The target is a DUF4240 domain-containing protein, and the binder is a 63-residue minibinder.

Target sequence: MNENSFWQLIEACGPARPDPEGDELADALASRLMSGPVAAVIGFAEQLAWALYRLDRREYGADLSGDAFLYSRAAVVAAGRAEFESVLGDPALFRPYRDGLVWAEALLYVPDRAYGHLTGEPWDRRTRYSCESYSNSAGWARA

Starting binder: MRKTYPDTARDRALDRARRFPIKKAALRAYRRGEITQEEALEILERYSEPGEPPLRAFLEAIA

Structure prediction before any mutation:
């Protein structure tokens, strides 16, 4: 799954109404990915991790716990490509997410759900980029 | 042949996944009015990282 297909899928599955926990999006994504192929699930996980990694920077996550920062970044991804790119260009736009108004922890488990459905096996794969907070060393470098 | 080892990132991800259903059940009960905000905070704080989350603001946002 390339980057364009990743965002097209998120936007196609996006709910028409407010989804502050990300549950409806996550359920729709998992349902779509459960149709297969497994390669699409792996590609989705890679693109999700890449998007989360790009937001893993001090200007977004200073003074946040690792898990709070992760859920907030997931919510930016859940908001779609336009919001994601706006937030990448302007850390001030991350404020509602860092203030805990919108989180999307459920998005993180979409690959596990779809992979388990298709294969009967747990998700135990590593992505090229880590979604874990503070793993993007360049974004956290200080003098 | 096995080349992979459990690592800190994988262990953190598994731990989050184990806690998630408990947190989700608390959030659902709160949204339904079955528990108070303080009851929900107690559960969420127990099953979240210590010390930092703006959990109260999140609960007010989803109310």
């Amino acid at each position: 799954m390339n980057e364009n297909s990743f965002w097209q899928l998120i936007e196609a599955c996006g709910p028409a109404r407010p989804d502050p926990e990300g549950d409806e999006l996550a359920d729709a994504l998992a349902s779509r990915l459960m149709s297969g192929p497994v390669a699409a699930v792996i590609g989705f996980a890679e693109q999700l991790a890449w998007a989360l990694y790009r937001l893993d920077r001090r200007e977004y996550g200073a003074d946040l716990s690792g898990d709070a920062f992760l859920y907030s970044r997931a919510a930016v991804v859940a908001a779609g490509r336009a919001e994601f790119e706006s937030v990448l260009g302007d850390p001030a736009l991350f404020r509602p997410y860092r203030d805990g108004l919108v989180w999307a922890e459920a998005l993180l488990y979409v690959p596990d759900r779809a992979y388990g459905h298709l294969t009967g096996e747990p998700w135990d794969r590593r992505t090229r980029y880590s979604c874990e907070s503070y793993s993007n060393s360049a974004g956290w470098a200080r003098a | 042949m096995r080349k992979t080892y459990p690592d800190t990132a994988r262990d953190r991800a598994l731990d989050r996944a184990r806690r998630f259903p408990i947190k989700k059940a608390a959030l659902r009960a709160y949204r339904r009015g079955e528990i108070t905000q303080e009851e929900a905070l107690e559960i969420l704080e127990r099953y979240s990282e210590p010390g930092e989350p703006p959990l109260r603001a999140f609960l007010e946002a989803i109310a």

The target's site spans helices and loops. It mixes acidic residues, including Glu21, Asp67, Glu105, Asp112 and Glu132, with the aromatic rings of Tyr71, Trp103 and Tyr109. All structures and outcomes here are computed, and none has been tested by experiment. Each design is compared with the template, the best binder so far. Substituted residues belong to the binder, and their contact partners to the target.

What happens with Lys23→Ser, where the lysine in helix 1 hydrogen-bonds to Tyr71 and forms a salt bridge with Glu105? Binding is predicted to diminish sharply, and no reliable pose emerges. Serine is probably too short to reach these partners, and it has no charge to offer Glu105.

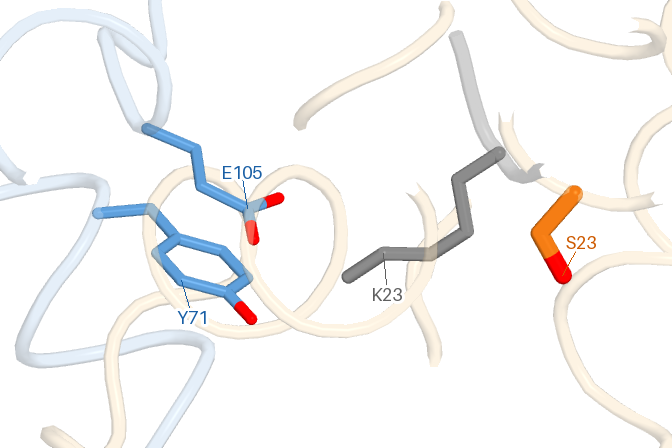
Lys23→Ser beside the target's Tyr71 and Glu105, with the old side chain gray, the new one orange and target residues blue. The close-ups each come from a single predicted structure, whose polar contacts are dashed; the text counts only contacts that most of the models share.

How does the binder fare with Arg12→Lys, Phe58→Ser and Ala61→Gly? Arg12 pairs with Asp67 and Glu132, Phe58 rests on Gly100 and Trp103, and Ala61 meets Leu101. The set is predicted to diminish binding. Lys12 only grazes Glu132, Ser58 hydrogen-bonds to Glu21, and Gly61 makes no lasting contact. Lost salt bridges and lost nonpolar packing may both contribute.

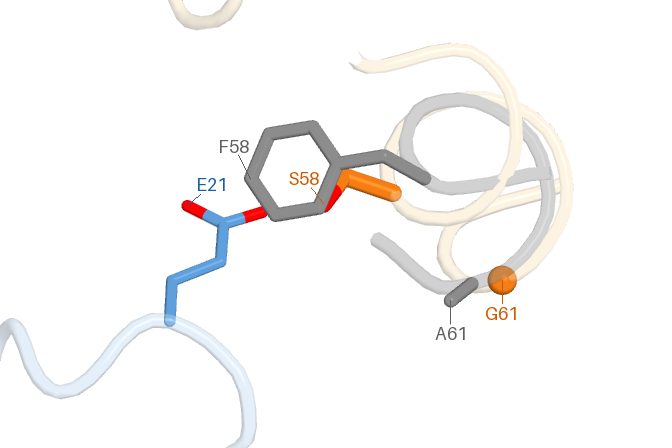
Phe58→Ser and Ala61→Gly, with the target's Glu21.

Does Tyr5→Arg matter, at a loop position with no stable target contact? Predicted binding stays about level. The arginine finds no partner either, so extra positive charge seems to do little this far from the site.

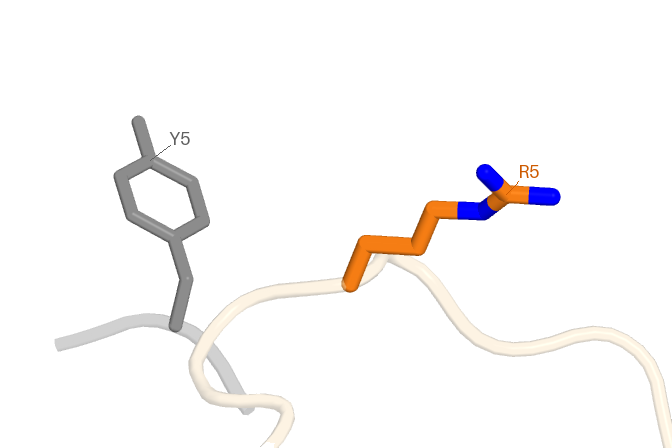
Tyr5→Arg, with no target residue close enough to draw.

What about Arg16→Pro? This helix 1 arginine lies against Asp67, Leu70 and Tyr71, forms salt bridges with Asp67 and Glu132, and has a backbone hydrogen bond with Tyr109. The model predicts greatly diminished binding and cannot place the binder with confidence. Proline removes the charge and reach, and it may also distort the helix.

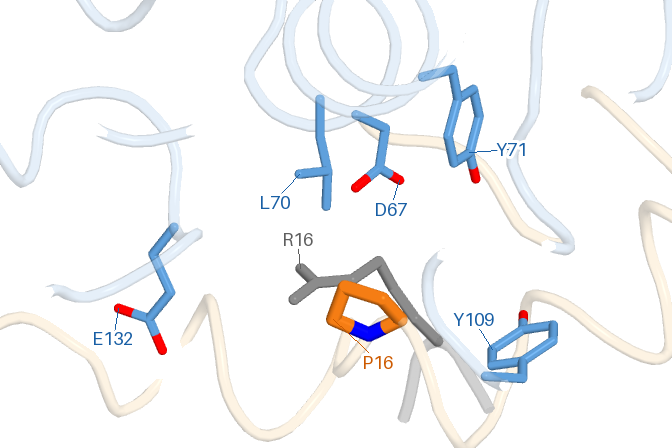
Arg16→Pro amid the target's Asp67, Leu70, Tyr71, Tyr109 and Glu132.

What comes of combining Lys23→Asp, Glu49→His and Glu52→Thr? Lys23 holds Tyr71 and Glu105, Glu49 hydrogen-bonds to the backbone of Gly66 and Asp67, and Glu52 touches Ser65. Together they are predicted to diminish binding severely, leaving no trustworthy pose. An aspartate facing Glu105 would plausibly be repelled, though the other two substitutions may share the blame.

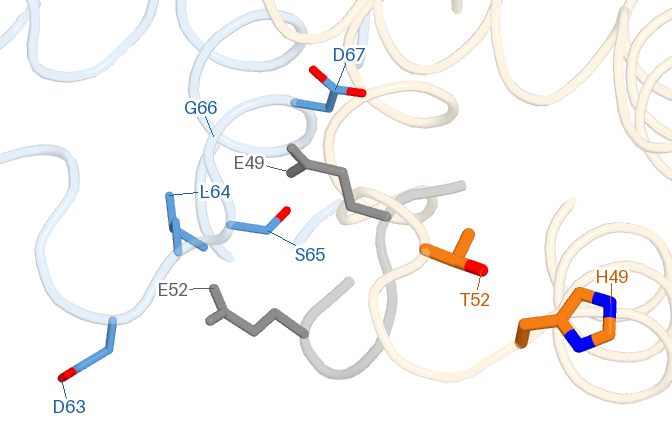
Glu49→His and Glu52→Thr along the target's stretch from Asp63 to Asp67.

And if Lys23→Arg comes with Gln37→Ala and Gly51→Asp? The lysine engages Tyr71 and Glu105, while Gln37 in helix 2 and Gly51 in a loop have no steady partners. This design is predicted to boost binding and becomes the template. Arg23 keeps both interactions, Ala37 stays clear of the target, and Asp51 brushes Ser65, while Arg19 loses a salt bridge with Asp67. Arginine's broad charged tip may suit this spot, but its share of the gain is not isolated.

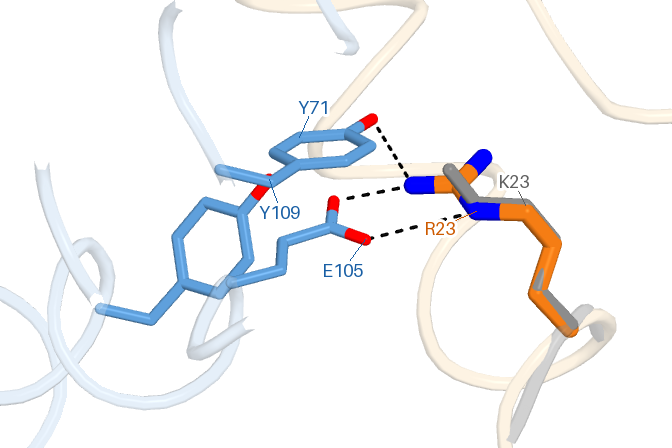
Lys23→Arg with the target's Tyr71, Glu105 and Tyr109.

Where do Glu49→Asp, Glu52→Gln and Phe58→Leu lead? In the template, Glu49 hydrogen-bonds to the Asp67 backbone, Glu52 touches Ala68, and Phe58 contacts Glu21, Gly100 and Trp103. Expected binding diminishes steeply. Asp49 loses the hydrogen bond yet stays near Asp67's negative charge, Gln52 skims Trp103, and Leu58 leaves that ring to lie against Glu21 and Leu101. Uncompensated repulsion and poorer cover of Trp103 are both plausible causes.

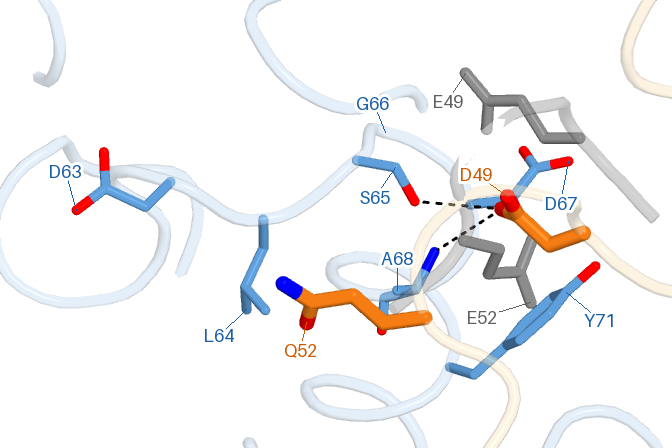
Glu49→Asp and Glu52→Gln near the target's Ser65, Gly66, Asp67, Ala68 and Tyr71.

What follows from Ala17→Lys and Pro54→Met, when Ala17 sits on Tyr109 and Pro54 on Ala68, Gly100 and Trp103? The pair is predicted to boost binding, and both substitutions enter the template. In a shifted pose, Lys17 keeps Tyr109, adds a salt bridge with Asp112 and hydrogen-bonds to the Trp123 backbone. Met54 lies on Trp103, and Arg19 regains Asp67. The new charge pair is an appealing explanation, although neither substitution is tested alone.

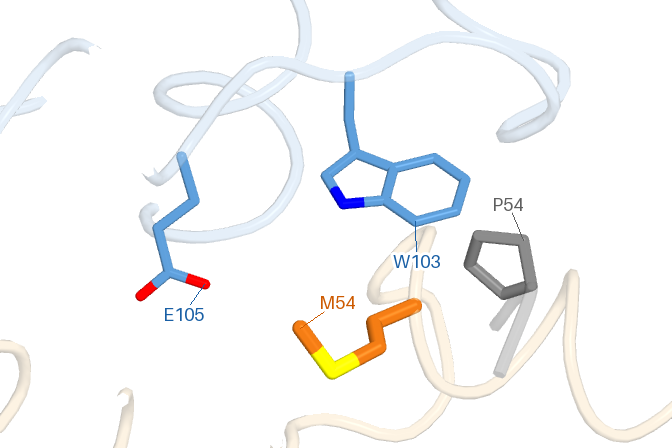
Pro54→Met beside the target's Trp103 and Glu105.

Does Tyr5→Arg act differently in this template, where the tyrosine still has no steady partner? Predicted binding is essentially unchanged, and the arginine again stays off the target.

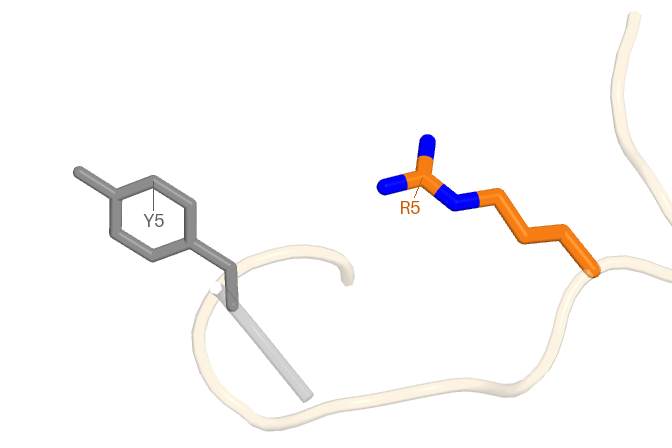
Tyr5→Arg in the updated template, with no target residue in range.

What if Thr4→Ser, at another loop position away from the target, accompanies Tyr5→Arg? The prediction hardly moves. Neither new residue engages the target, and fresh contacts elsewhere, Ala9 with Glu132 and Glu60 with Leu101, bring no clear benefit.

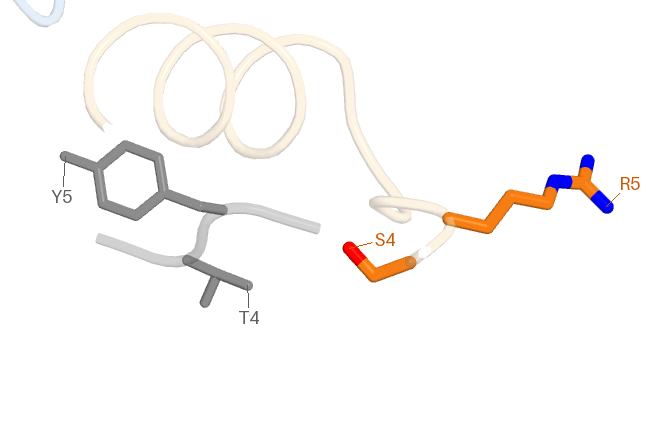
Thr4→Ser and Tyr5→Arg, with no target residue nearby.

How does Arg19→Met play out, given the arginine's salt bridge with Asp67? It is predicted to diminish binding markedly. Methionine makes no stable contact, and a positive charge may be needed where the binder's acidic loop approaches Asp67. Yet an earlier design improved while losing this bridge, so that contact alone does not explain the drop.

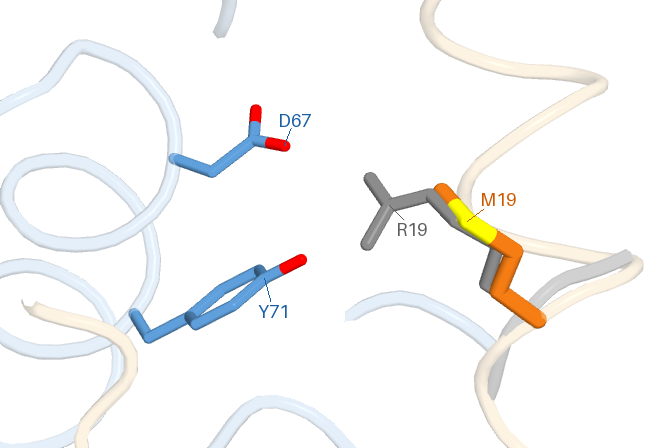
Arg19→Met near the target's Asp67 and Tyr71.

What does Phe20→His do where the phenyl ring covers Glu105, Ala106 and Tyr109? Computed binding holds roughly steady. Histidine gives up Ala106 but stays against the other two and hydrogen-bonds to Glu105, perhaps an even trade.

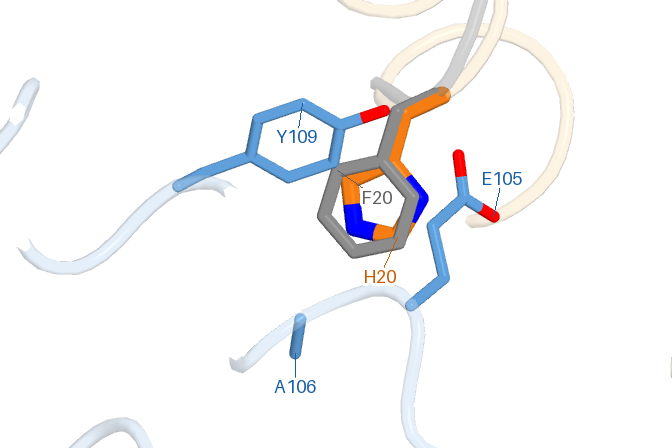
Phe20→His against the target's Glu105, Ala106 and Tyr109.

How do Asp7→Asn, Leu27→Ile and Met54→Phe fare together? Asp7 and Leu27 only graze Arg126 and Glu21, respectively, while Met54 rests on Trp103. Binding is predicted to diminish. Asn7 and Ile27 have no lasting contacts, Phe54 scarcely meets Trp103, and Pro53 leaves Tyr71. The rigid ring may fit poorly, though all three substitutions loosen a contact.

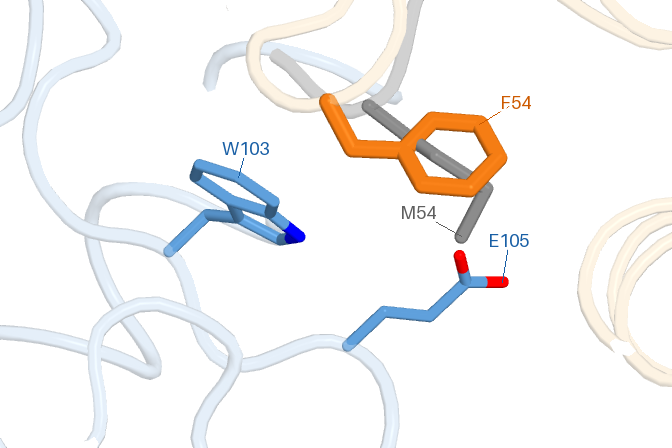
Met54→Phe by the target's Trp103 and Glu105.

What about Tyr5→Arg, Phe20→Tyr and Met54→Ala? Tyr5 is free of the target, Phe20 covers Glu105, Ala106 and Tyr109, and Met54 meets Trp103. Predicted binding is much the same. Arg5 remains unpaired, Tyr20 keeps all three partners, and Ala54 still reaches Trp103. Methionine's length therefore seems dispensable.

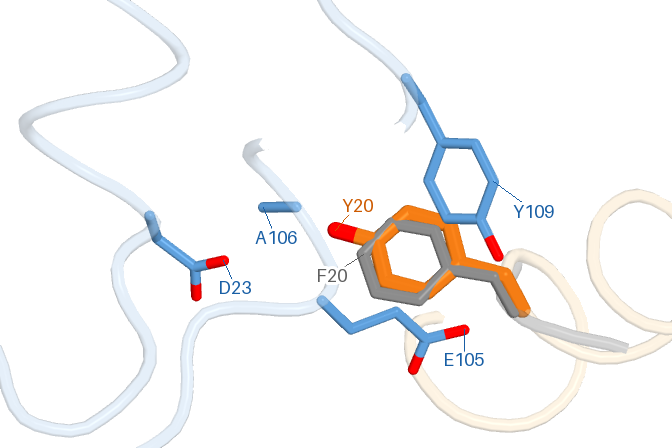
Phe20→Tyr with the target's Asp23, Glu105, Ala106 and Tyr109.

What results from Asp51→Ser, now that the aspartate lies against Ser65 and hydrogen-bonds to its side chain and backbone? The substitution is predicted to boost binding and is carried forward. Ser51 has no steady contact, but the pose shifts: Glu49 bonds to Ser65, Arg23 to Tyr71, and Lys24 settles on Asp23. Some contacts of Arg12 and Lys17 are lost. Shedding a negative charge near an acidic surface may help, in which case Asp51 was probably a passenger in the earlier gain.

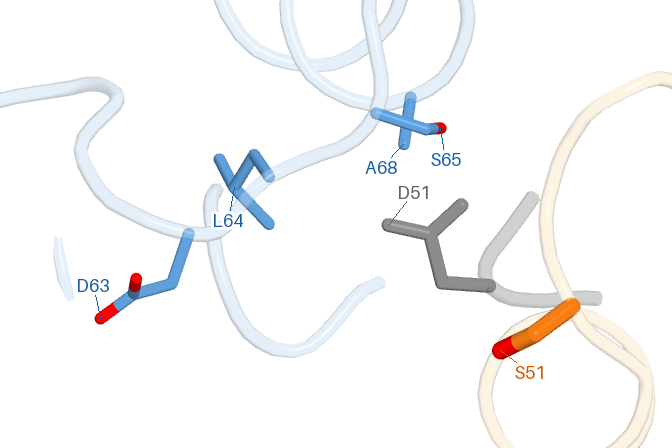
Asp51→Ser near the target's Asp63, Leu64, Ser65 and Ala68.

How does the binder respond to Lys17→Arg with Pro50→Gly? Lys17 touches Tyr109 and pairs with Asp112, and Pro50 nestles among Asp67, Ala68, Tyr71 and Trp103. The prediction is for strongly diminished binding. Arg17 retains both partners, whereas Gly50 only brushes Ser65 and Ala68. Losing proline's packing and loop stiffness is the likelier cause, though it is not isolated.

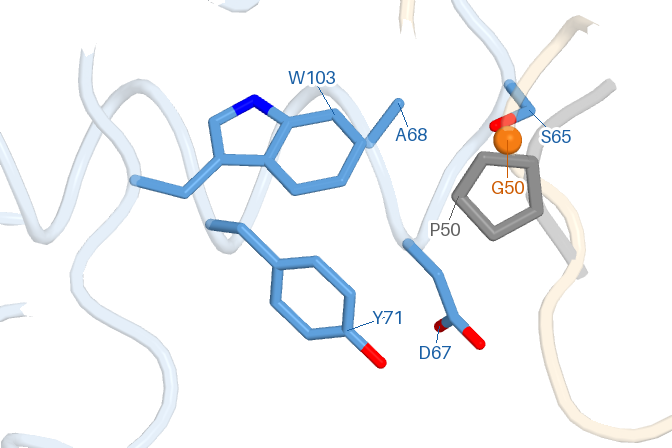
Pro50→Gly among the target's Ser65, Asp67, Ala68, Tyr71 and Trp103.

What happens with Ala13→Leu and Leu55→Val, where Ala13 skims Glu132 and Leu55 leans on Trp103? Binding is predicted to diminish substantially. Leu13 reaches Tyr109, but the pose shifts, Val55 loses the target, and Pro50 leaves Ala68 and Trp103. Added bulk at 13 may displace the binder, or valine may be too short for its task.

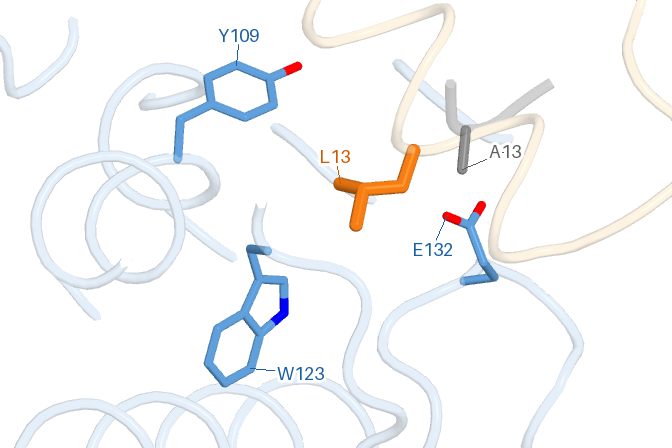
Ala13→Leu near the target's Tyr109, Trp123 and Glu132.

The best design overall carries Ala17→Lys, Lys23→Arg, Gln37→Ala, Gly51→Ser and Pro54→Met. It is predicted to boost binding greatly over the start, with a confidently modelled interface.

Final binder: MRKTYPDTARDRALDRKRRFPIRKAALRAYRRGEITAEEALEILERYSEPSEPMLRAFLEAIA

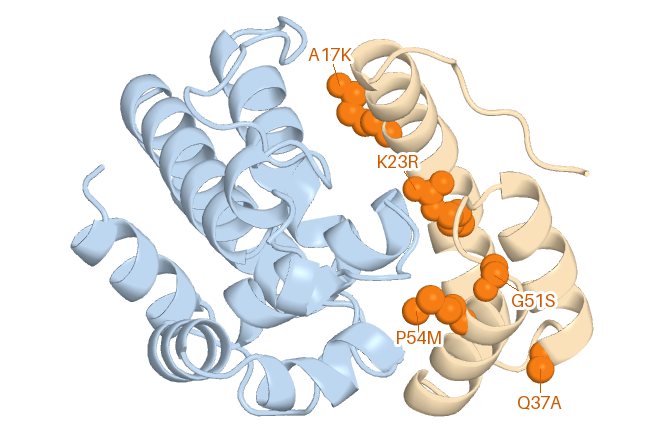
The final complex, with the target pale blue, the binder pale orange and side chains that differ from the start as orange spheres.

The predictions favor a first helix that presents long, positive side chains to the target's acids: Arg16 to Asp67 and Glu132, Lys17 to Asp112, and Arg23 to Glu105 and Tyr71. They also favor keeping Arg19, although its salt bridge is absent from the final model. Arg10 pairs with Asp124, and Lys24 and Arg31 with Glu21, but these are never substituted. Position 20 accepts phenylalanine, tyrosine or histidine against Tyr109.

In the loop, the favored pattern is Glu49 reaching the backbone of Gly66 and Asp67, Pro50 packed against Tyr71 and Trp103, and serine rather than aspartate at 51. Helix 3 covers Trp103 with nonpolar side chains: Leu55, Phe58, and methionine or alanine at 54.

The predictions argue against a short or acidic residue at 23, proline at 16 and methionine at 19. Less certainly, since these changes come in groups, they disfavor glycine at 50, bulk at 13, phenylalanine at 54 and smaller side chains at 49, 55 or 58.